# Tuning a minibinder against an acyl-CoA thioesterase

The target is an acyl-CoA thioesterase from *Nocardioides luti*.

Target sequence: MDAMGHVNNVVYFRYFETVRIECFAALGLGPIGKATDVGPILHSTSCRYRIPLTHPDTVTVGARIGEVGEDRFDMTYRVVSHRHGAVAAEGQALVVTFSYSTGTKAPVPDELRTRLLELSD

Starting binder: QILKRKEKYFFQTGGLSVLARMKIEEDDDEIIIRIRILKKRKPGMSKEEFRELVKEFFLPYLKSIYESKGFKFKSVQFIDEGENRFVYRFKKQ

Structure prediction before any mutation:
């Protein structure tokens, strides 16, 4: 909570991270275990603030898969304040698939690509 | 009629964690949202209590999206005897 009694801006990125981690788990996209494994890296993320959140409140955070590229995909987020009955913030992320064994970007694996496309428009 | 299908993941905060998959079917007159609960983190709750709570979780979120597009909430149904499938219906005015 910041000096004005509002939820600190950093907390919105924690909301995005929380839903992103759960989304990855549901997609079978987990931490890199072996040198040849491909995993996700958050390349960039942003937040557009509409309504300051205050305590007490309950928020629902939605995440959606956007465009799926060769070695990356987009996610978008929406934070809805139950107290205000309105969208409090919107966000986005660019996720890059990365091979830790080679230290470079890697193509989105075929099985993951199929699942991501089922989740996108 | 043109159906559009989208899937989204949701996480609820405020003391209850629910991960859900949502399939959305939209045409000119109606939006149908089918929610399947994938994961929940609030033990000690009866099936009935959880069902009511989950219905309340998603409604404000769905209204924020679809009522601004000229649809009005009509109903929510529980689809199975468990606690994991819901269908929301919105209709164009």
């Amino acid at each position: 909570m910041d000096a004005m009694g509002h939820v600190n801006n950093v907390v919105y990125f924690r909301y995005f991270e929380t839903v992103r981690i759960e989304c990855f788990a549901a997609l079978g996209l987990g931490p890199i275990g072996k040198a040849t494994d491909v995993g996700p890296i958050l390349h960039s993320t942003s937040c557009r603030y509409r309504i300051p959140l205050t305590h007490p409140d309950t928020v629902t955070v939605g995440a959606r898969i956007g465009e799926v590229g060769e070695d990356r995909f987009d996610m978008t987020y929406r934070v809805v304040s139950h107290r205000h009955g309105a969208v409090a913030a919107e966000g986005q992320a660019l996720v890059v698939t990365f091979s830790y064994s080679t230290g470079t970007k890697a193509p989105v694996p075929d099985e993951l690509r199929t699942r991501l496309l089922e989740l996108s428009d | 009629q043109i159906l559009k299908r989208k899937e989204k993941y949701f996480f609820q905060t405020g003391g209850l964690s629910v991960l859900a998959r949502m399939k959305i079917e939209e045409d000119d007159d109606e939006i149908i949202i089918r929610i399947r609960i994938l994961k929940k983190r609030k033990p000690g709750m009866s099936k009935e209590e959880f069902r009511e709570l989950v219905k309340e979780f998603f409604l404000p979120y769905l209204k924020s999206i679809y009522e601004s597009k000229g649809f009005k909430f009509k109903s929510v149904q529980f689809i199975d005897e468990g606690e994991n499938r819901f269908v929301y219906r919105f209709k164009k005015q």

All structures and changes in binding here are computed predictions, not measurements.

## The first strand and the helix

The first variant, L19F with Y61D, ranks lower than the starting design and has no reliable pose. Originally, L19 on the binder's second strand rests against target E22 and A26, while Y61 on its helix covers target T60, G62, R78 and V80. Aspartate probably cannot cover that strand surface as a ring does, though the bulkier F19 could also be responsible.

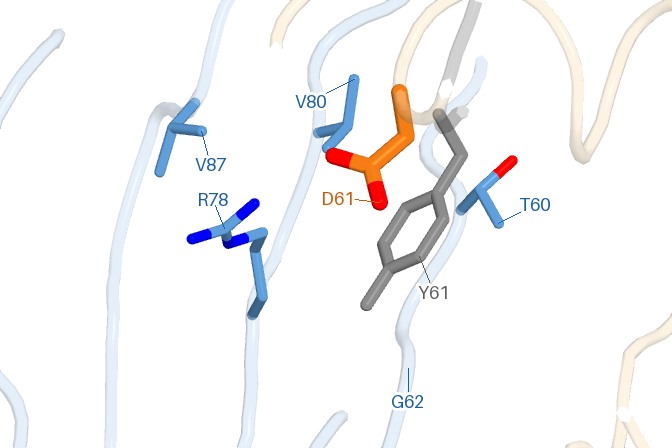
Y61D laid onto the earlier pose near target T60, G62, R78 and V80, with the old side chain gray, the new one orange and target residues blue. The close-ups each come from a single predicted structure, whose polar contacts are dashed; the discussion ignores those that don't recur across predictions.

K6I with T13H, both on the binder's first strand, is predicted to bind worse. K6 has no steady partner, but T13 lies against target V59 and hydrogen bonds to its backbone. The variant cannot be placed confidently, so a poor fit for the larger histidine is only an inference.

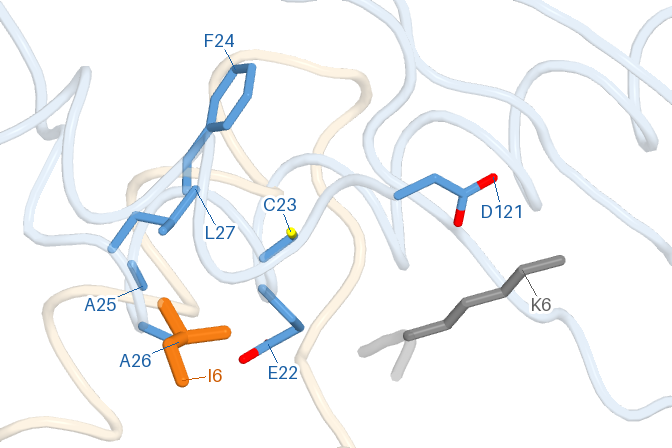
K6I laid onto the earlier pose, with target E22 through L27 and D121.

Predicted binding is also weaker with F10H and Y61F, so the starting design remains the running best. Binder F10, on the first strand, lies over target G62, where the lack of a side chain leaves room for a ring. Histidine makes that ring more polar, while Y61F removes a hydroxyl. No dependable pose emerges to show which matters.

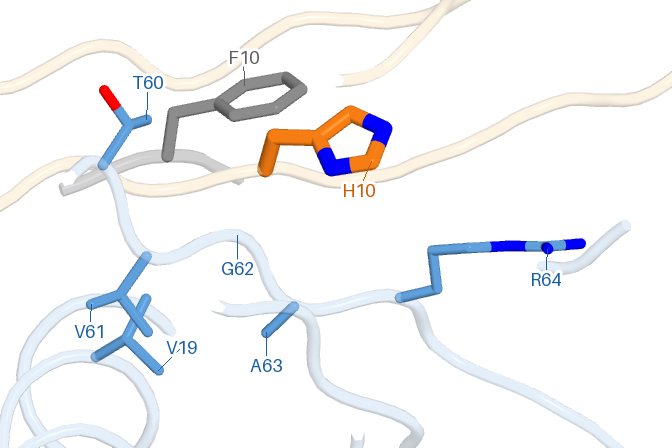
F10H beside target V19 and T60 through R64.

G14Q with S64A ranks far higher and becomes the running best. In a binder loop, Q14 brushes target D57 and T58, where glycine had no steady contact. On the helix, S64 only grazed target R78, V80 and V87, whereas A64 settles against V80 and A86. Alanine suits both a helix and a nonpolar patch, but either substitution could supply the gain.

Binder S17 also picks up target E22, and the first strand sits differently in this model. Its backbone hydrogen bonds to target A63 and V61 now come from F10 and Q12 instead of Y9 and F11, leaving F11 over target G62.

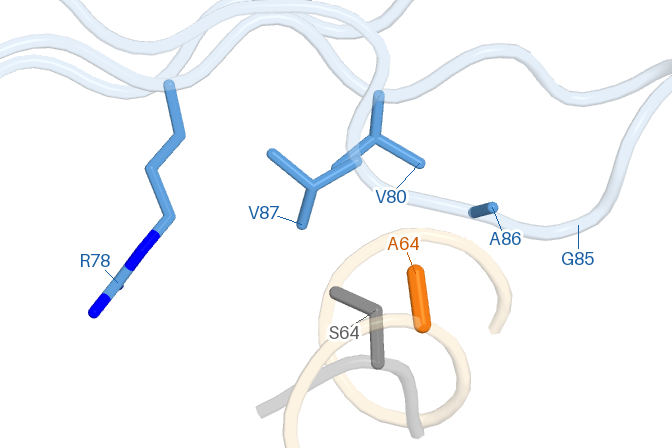
S64A among target R78, V80, A86 and V87.

## Side chains along the paired strands

K8A with F11G ranks worse than the new running best. Binder K8 gives up a hydrogen bond to the backbone of target R115, and alanine only skims target C23 and A63. Binder G11 merely grazes target T60, with no ring to cover G62. The binder shifts, its R21 reaching target L119 as its S17 leaves target E22. The removed side chains may have helped hold the strand in place.

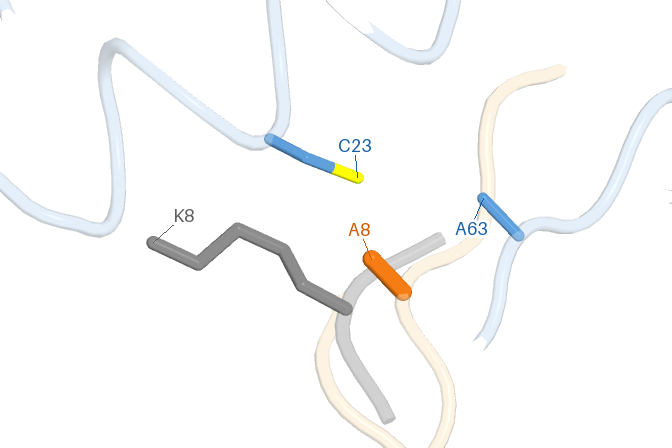
K8A near target C23 and A63, with the old binder laid onto the new pose.

F11Y with A64I is predicted to bind far worse. Binder Y11 meets target T18 and V61 rather than G62, and I64 adds target G85 to alanine's partners. In the shifted pose, binder T13 and L19 gain packing against target V59 and E22 respectively, but S17 loses E22 and Y61 loses target G62 and R78. The new contacts apparently do not repay the disruption.

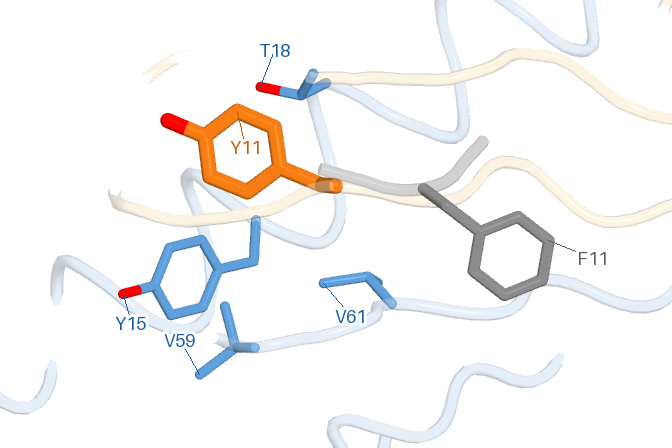
F11Y near target Y15, T18, V59 and V61, with the old binder laid onto the new pose.

Combining T13Y and Y61Q makes predicted binding much weaker. In the running best, T13 bonds to the backbone of target V59 and rests on T60, which binder Y61 also covers. A bulky tyrosine may crowd the strand's end, while glutamine gives up the helix's broad aromatic face. Without a trustworthy pose, neither explanation can be checked.

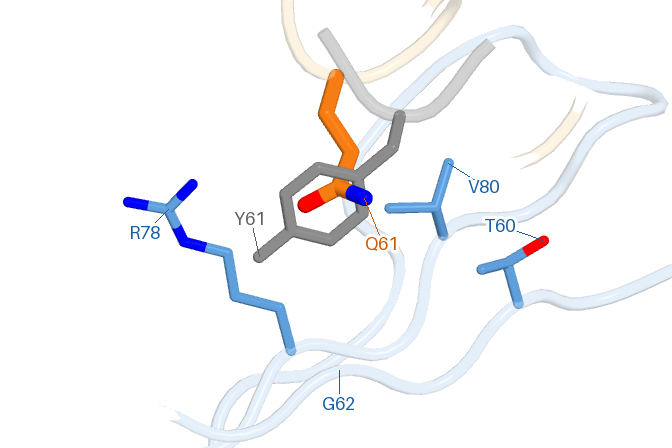
Y61Q with target T60, G62, R78 and V80.

Q12E with L19R ranks lower. Binder Q12 lies against target T18 and pairs with the backbone of V61, but E12 only brushes V59 and T60. Binder L19 loses its contact with target A26, and arginine finds no steady replacement. Both substitutions add charge where neutral side chains were packed, which may be enough to unsettle even a backbone pairing.

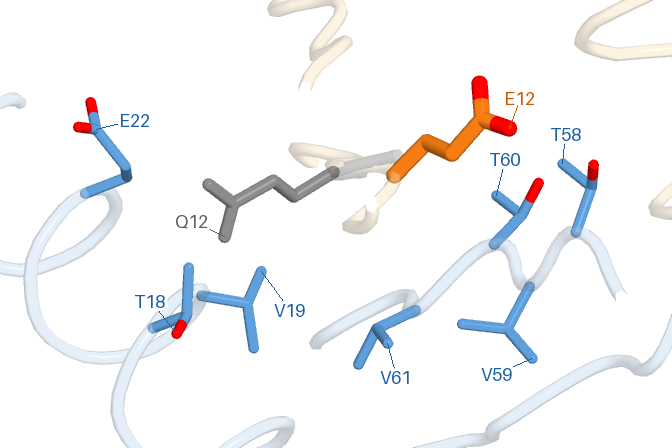
Q12E near target T18, V19, E22 and T58 through V61.

The pair S17Y and Y61Q is predicted to be very harmful. It replaces the binder's small serine against target E22 with a large ring, and again removes the ring over target T60, G62, R78 and V80. No reliable pose results. Suspicion falls on the recurring Y61Q, although it has not been tested alone.

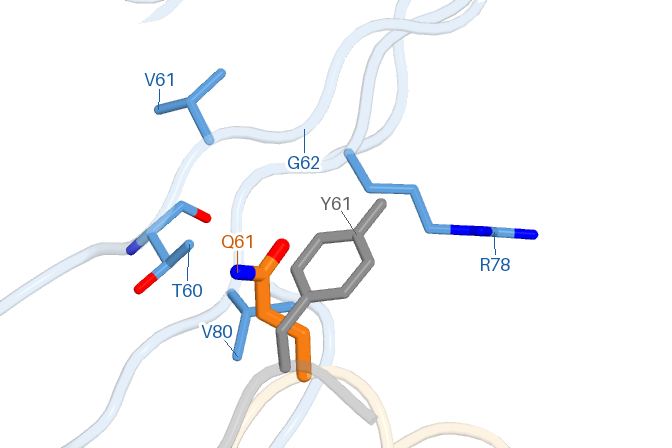
Y61Q laid onto the earlier pose, beside target T60, G62, R78 and V80.

F11W with I65Y ranks far worse. Binder F11 covers target G62, and I65 on the binder's helix leans on target R78. Both replacements are larger, and the complex can no longer be modelled with confidence. Since binder Y61 uses those same target residues, crowding is a plausible cause.

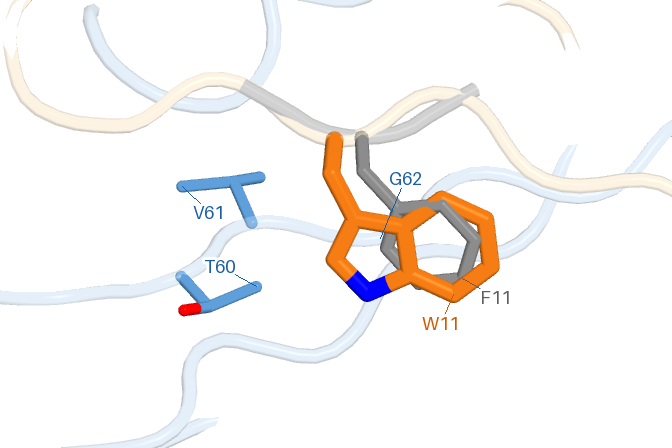
F11W beside target T60, V61 and G62.

Predicted binding is far weaker for K8Y with Y61S. Binder Y8 trades lysine's bond to target R115 for packing against C23, A26 and L119 and a backbone pairing with A63. Binder S61 hydrogen bonds to target T60 and H82 and still touches V80, but leaves G62 and R78.

The whole binder moves. Its K6 and Y9 gain target L119 and T60, its S17 and A64 lose target E22 and V80, and its R5 approaches the similarly charged target R64. The new hydrogen bonds seem to belong to a poorer overall arrangement.

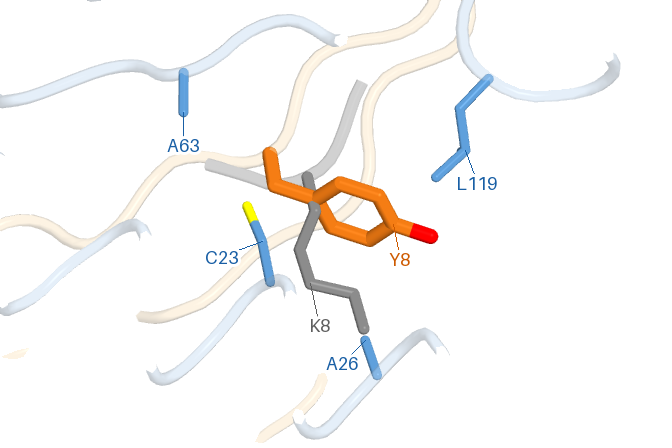
K8Y near target C23, A26, A63 and L119, with the old binder laid onto the new pose.

## Around target H82 and C23

P60T with A64I, both in the binder's helix, ranks far lower. Threonine keeps proline's contact with target H82, and I64 reaches H82 and G85 as well as V80 and A86. Yet binder Y61 loses target G62 and R78, and S17 loses target E22, just as in the earlier A64I variant. That repetition suggests isoleucine props the helix away from a surface that alanine lets it approach.

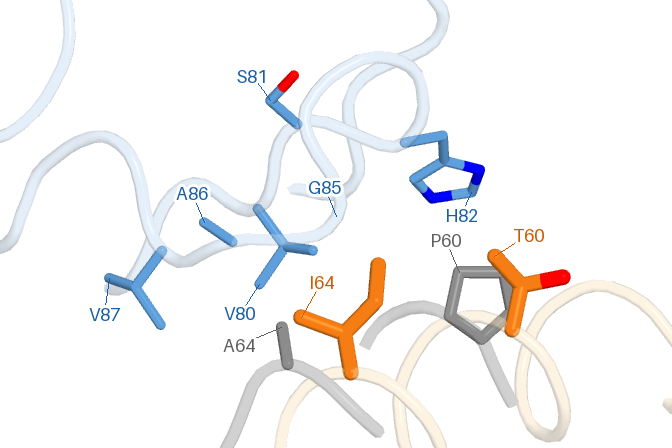
A64I and P60T beside target V80, H82, G85 and A86.

F10V with P60V is predicted to bind better, and both join G14Q and S64A in the running best. Binder V10 keeps the backbone pairing with target A63 and the contact with C23, while adding V19 and E22. Binder V60 still rests on target H82, and Y9 gains target G62. Valine favors strands and may fit more neatly against the target's helix. Removing proline could also steady the binder's helix, so the credit cannot be assigned.

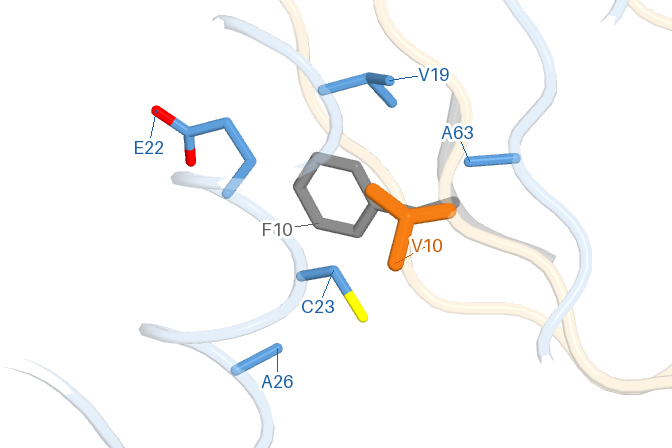
F10V among target V19, E22, C23, A26 and A63.

## The interface rim and the helix face

K6Y with K39S ranks far worse than this running best. Binder position 6 moves from target D121 to S120, and position 39, on the third strand, lets go of target A26. The salt bridge from binder R41 to target E22 also disappears. Removing positive charge near an acidic part of the target may be costly, as may losing the reach of K39.

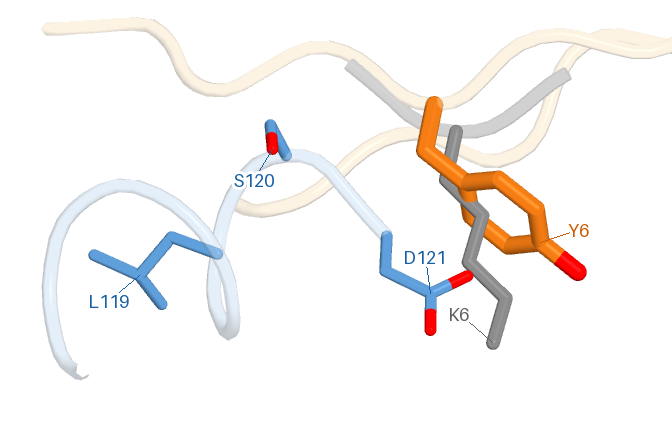
K6Y beside target L119, S120 and D121.

Together, E7T and F57E are predicted to be harmful. Binder E7 lies against the oppositely charged target R64, whereas threonine only grazes R64 and L119. On the helix, E57 replaces packing against target T60 with a hydrogen bond, and binder T13 loses its own packing there. That bond may not cover the cost of drawing a charged group out of water.

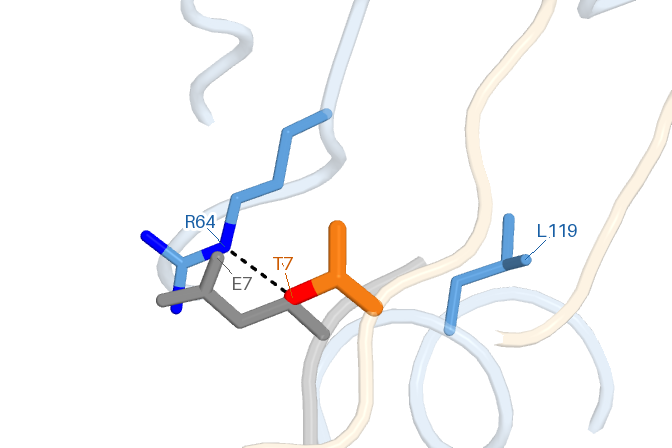
E7T with target R64 and L119.

R21Q with Y61P is predicted to bind much worse. Binder R21, on the second strand, makes only glancing contact with target L119, while Y61 covers target G62, R78 and V80. The variant has no convincing pose. Proline is the likelier culprit, since it removes the ring and can distort the helix.

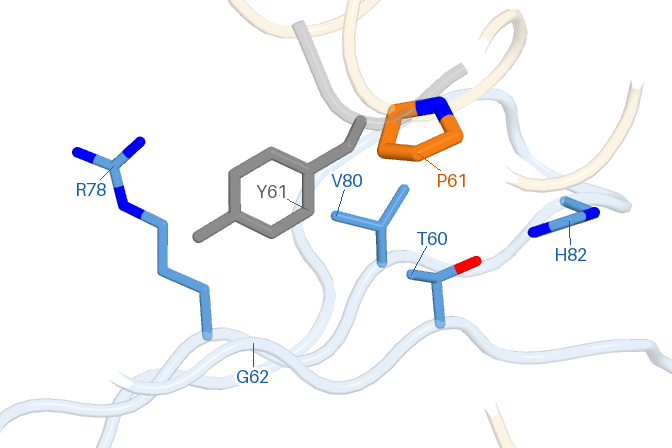
Y61P near target T60, G62, R78, V80 and H82.

With K8H and F57A, predicted binding is stronger, and this variant becomes the running best. Beforehand, binder K8 pairs with the backbone of target I65 and lies against that residue and L119. H8 keeps L119 and instead hydrogen bonds to the backbone of target E118. Binder A57 only skims target T60 and H82, yet Y61 gains a hydrogen bond to target R78. The F57 ring against T60 thus looks dispensable here, though either substitution could drive the improvement.

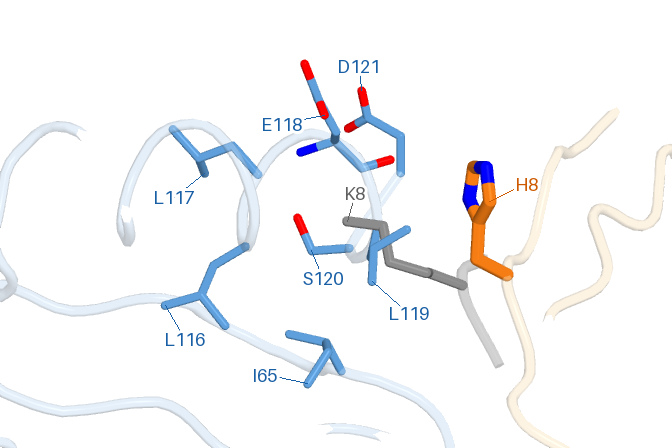
K8H beside target I65 and L116 through D121.

K6V with F71Y ranks about the same and is not carried forward. Binder position 6 brushes target D121 with either side chain, and position 71, on the fourth strand, has no steady target contact before or after. Both appear peripheral in this design.

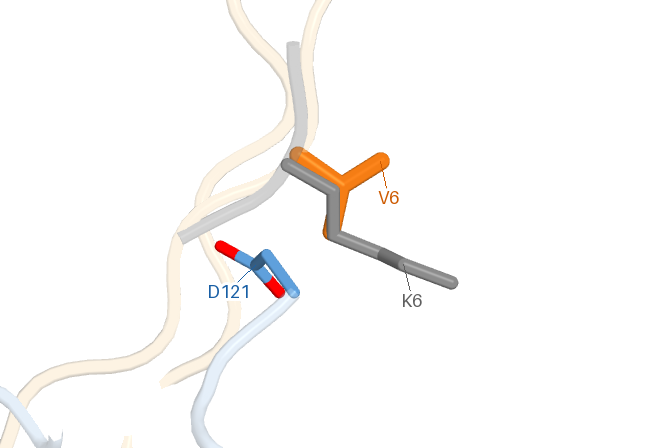
K6V next to target D121.

## What the target wants

The best design overall carries K8H, F10V, G14Q, F57A, P60V and S64A. It ranks far higher than the start, and its interface is predicted with confidence.

Final binder: QILKRKEHYVFQTQGLSVLARMKIEEDDDEIIIRIRILKKRKPGMSKEEFRELVKEAFLVYLKAIYESKGFKFKSVQFIDEGENRFVYRFKKQ

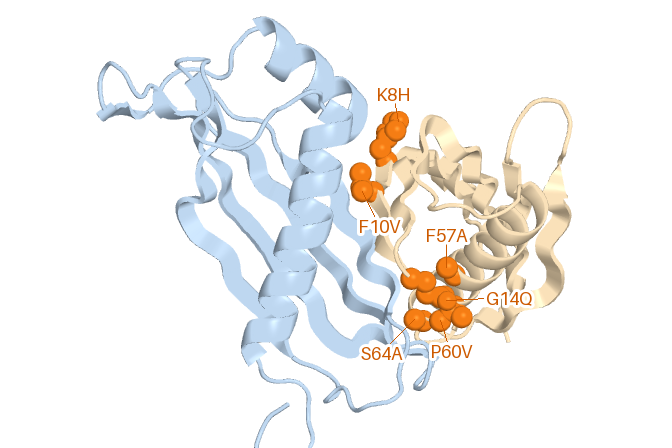
The whole final complex, with the target pale blue, the binder pale orange and side chains that differ from the start as orange spheres.

The predictions favor a binder strand that pairs with the target's strand, with V10 and Q12 bonding backbone to backbone with target A63 and V61, and T13 bonding to the backbone of V59. They favor a compact nonpolar side chain at 10, phenylalanine at 11 over target G62, neutral glutamine at 12 and a small threonine at 13. At either end, binder H8 and Q14 reach target L119 and T58.

On the binder's helix, the favored arrangement is tyrosine at 61 across target T60, G62, R78 and V80, with a small alanine at 64 against V80 and A86. Nonpolar binder V60 and I65 flank these, meeting target H82 and R78. Toward the target's helix, binder S17 and positively charged R41 engage E22, while K39 reaches the backbone of A26.

Because substitutions came in pairs, each single-position preference is an inference. With that caveat, the predictions argue against replacing binder Y61 or F11, adding bulk at 13, 17, 64 or 65, putting charge at 12 or 19, and shortening K39. They also disfavor new contacts that come at the price of moving Y61 off target G62 and R78.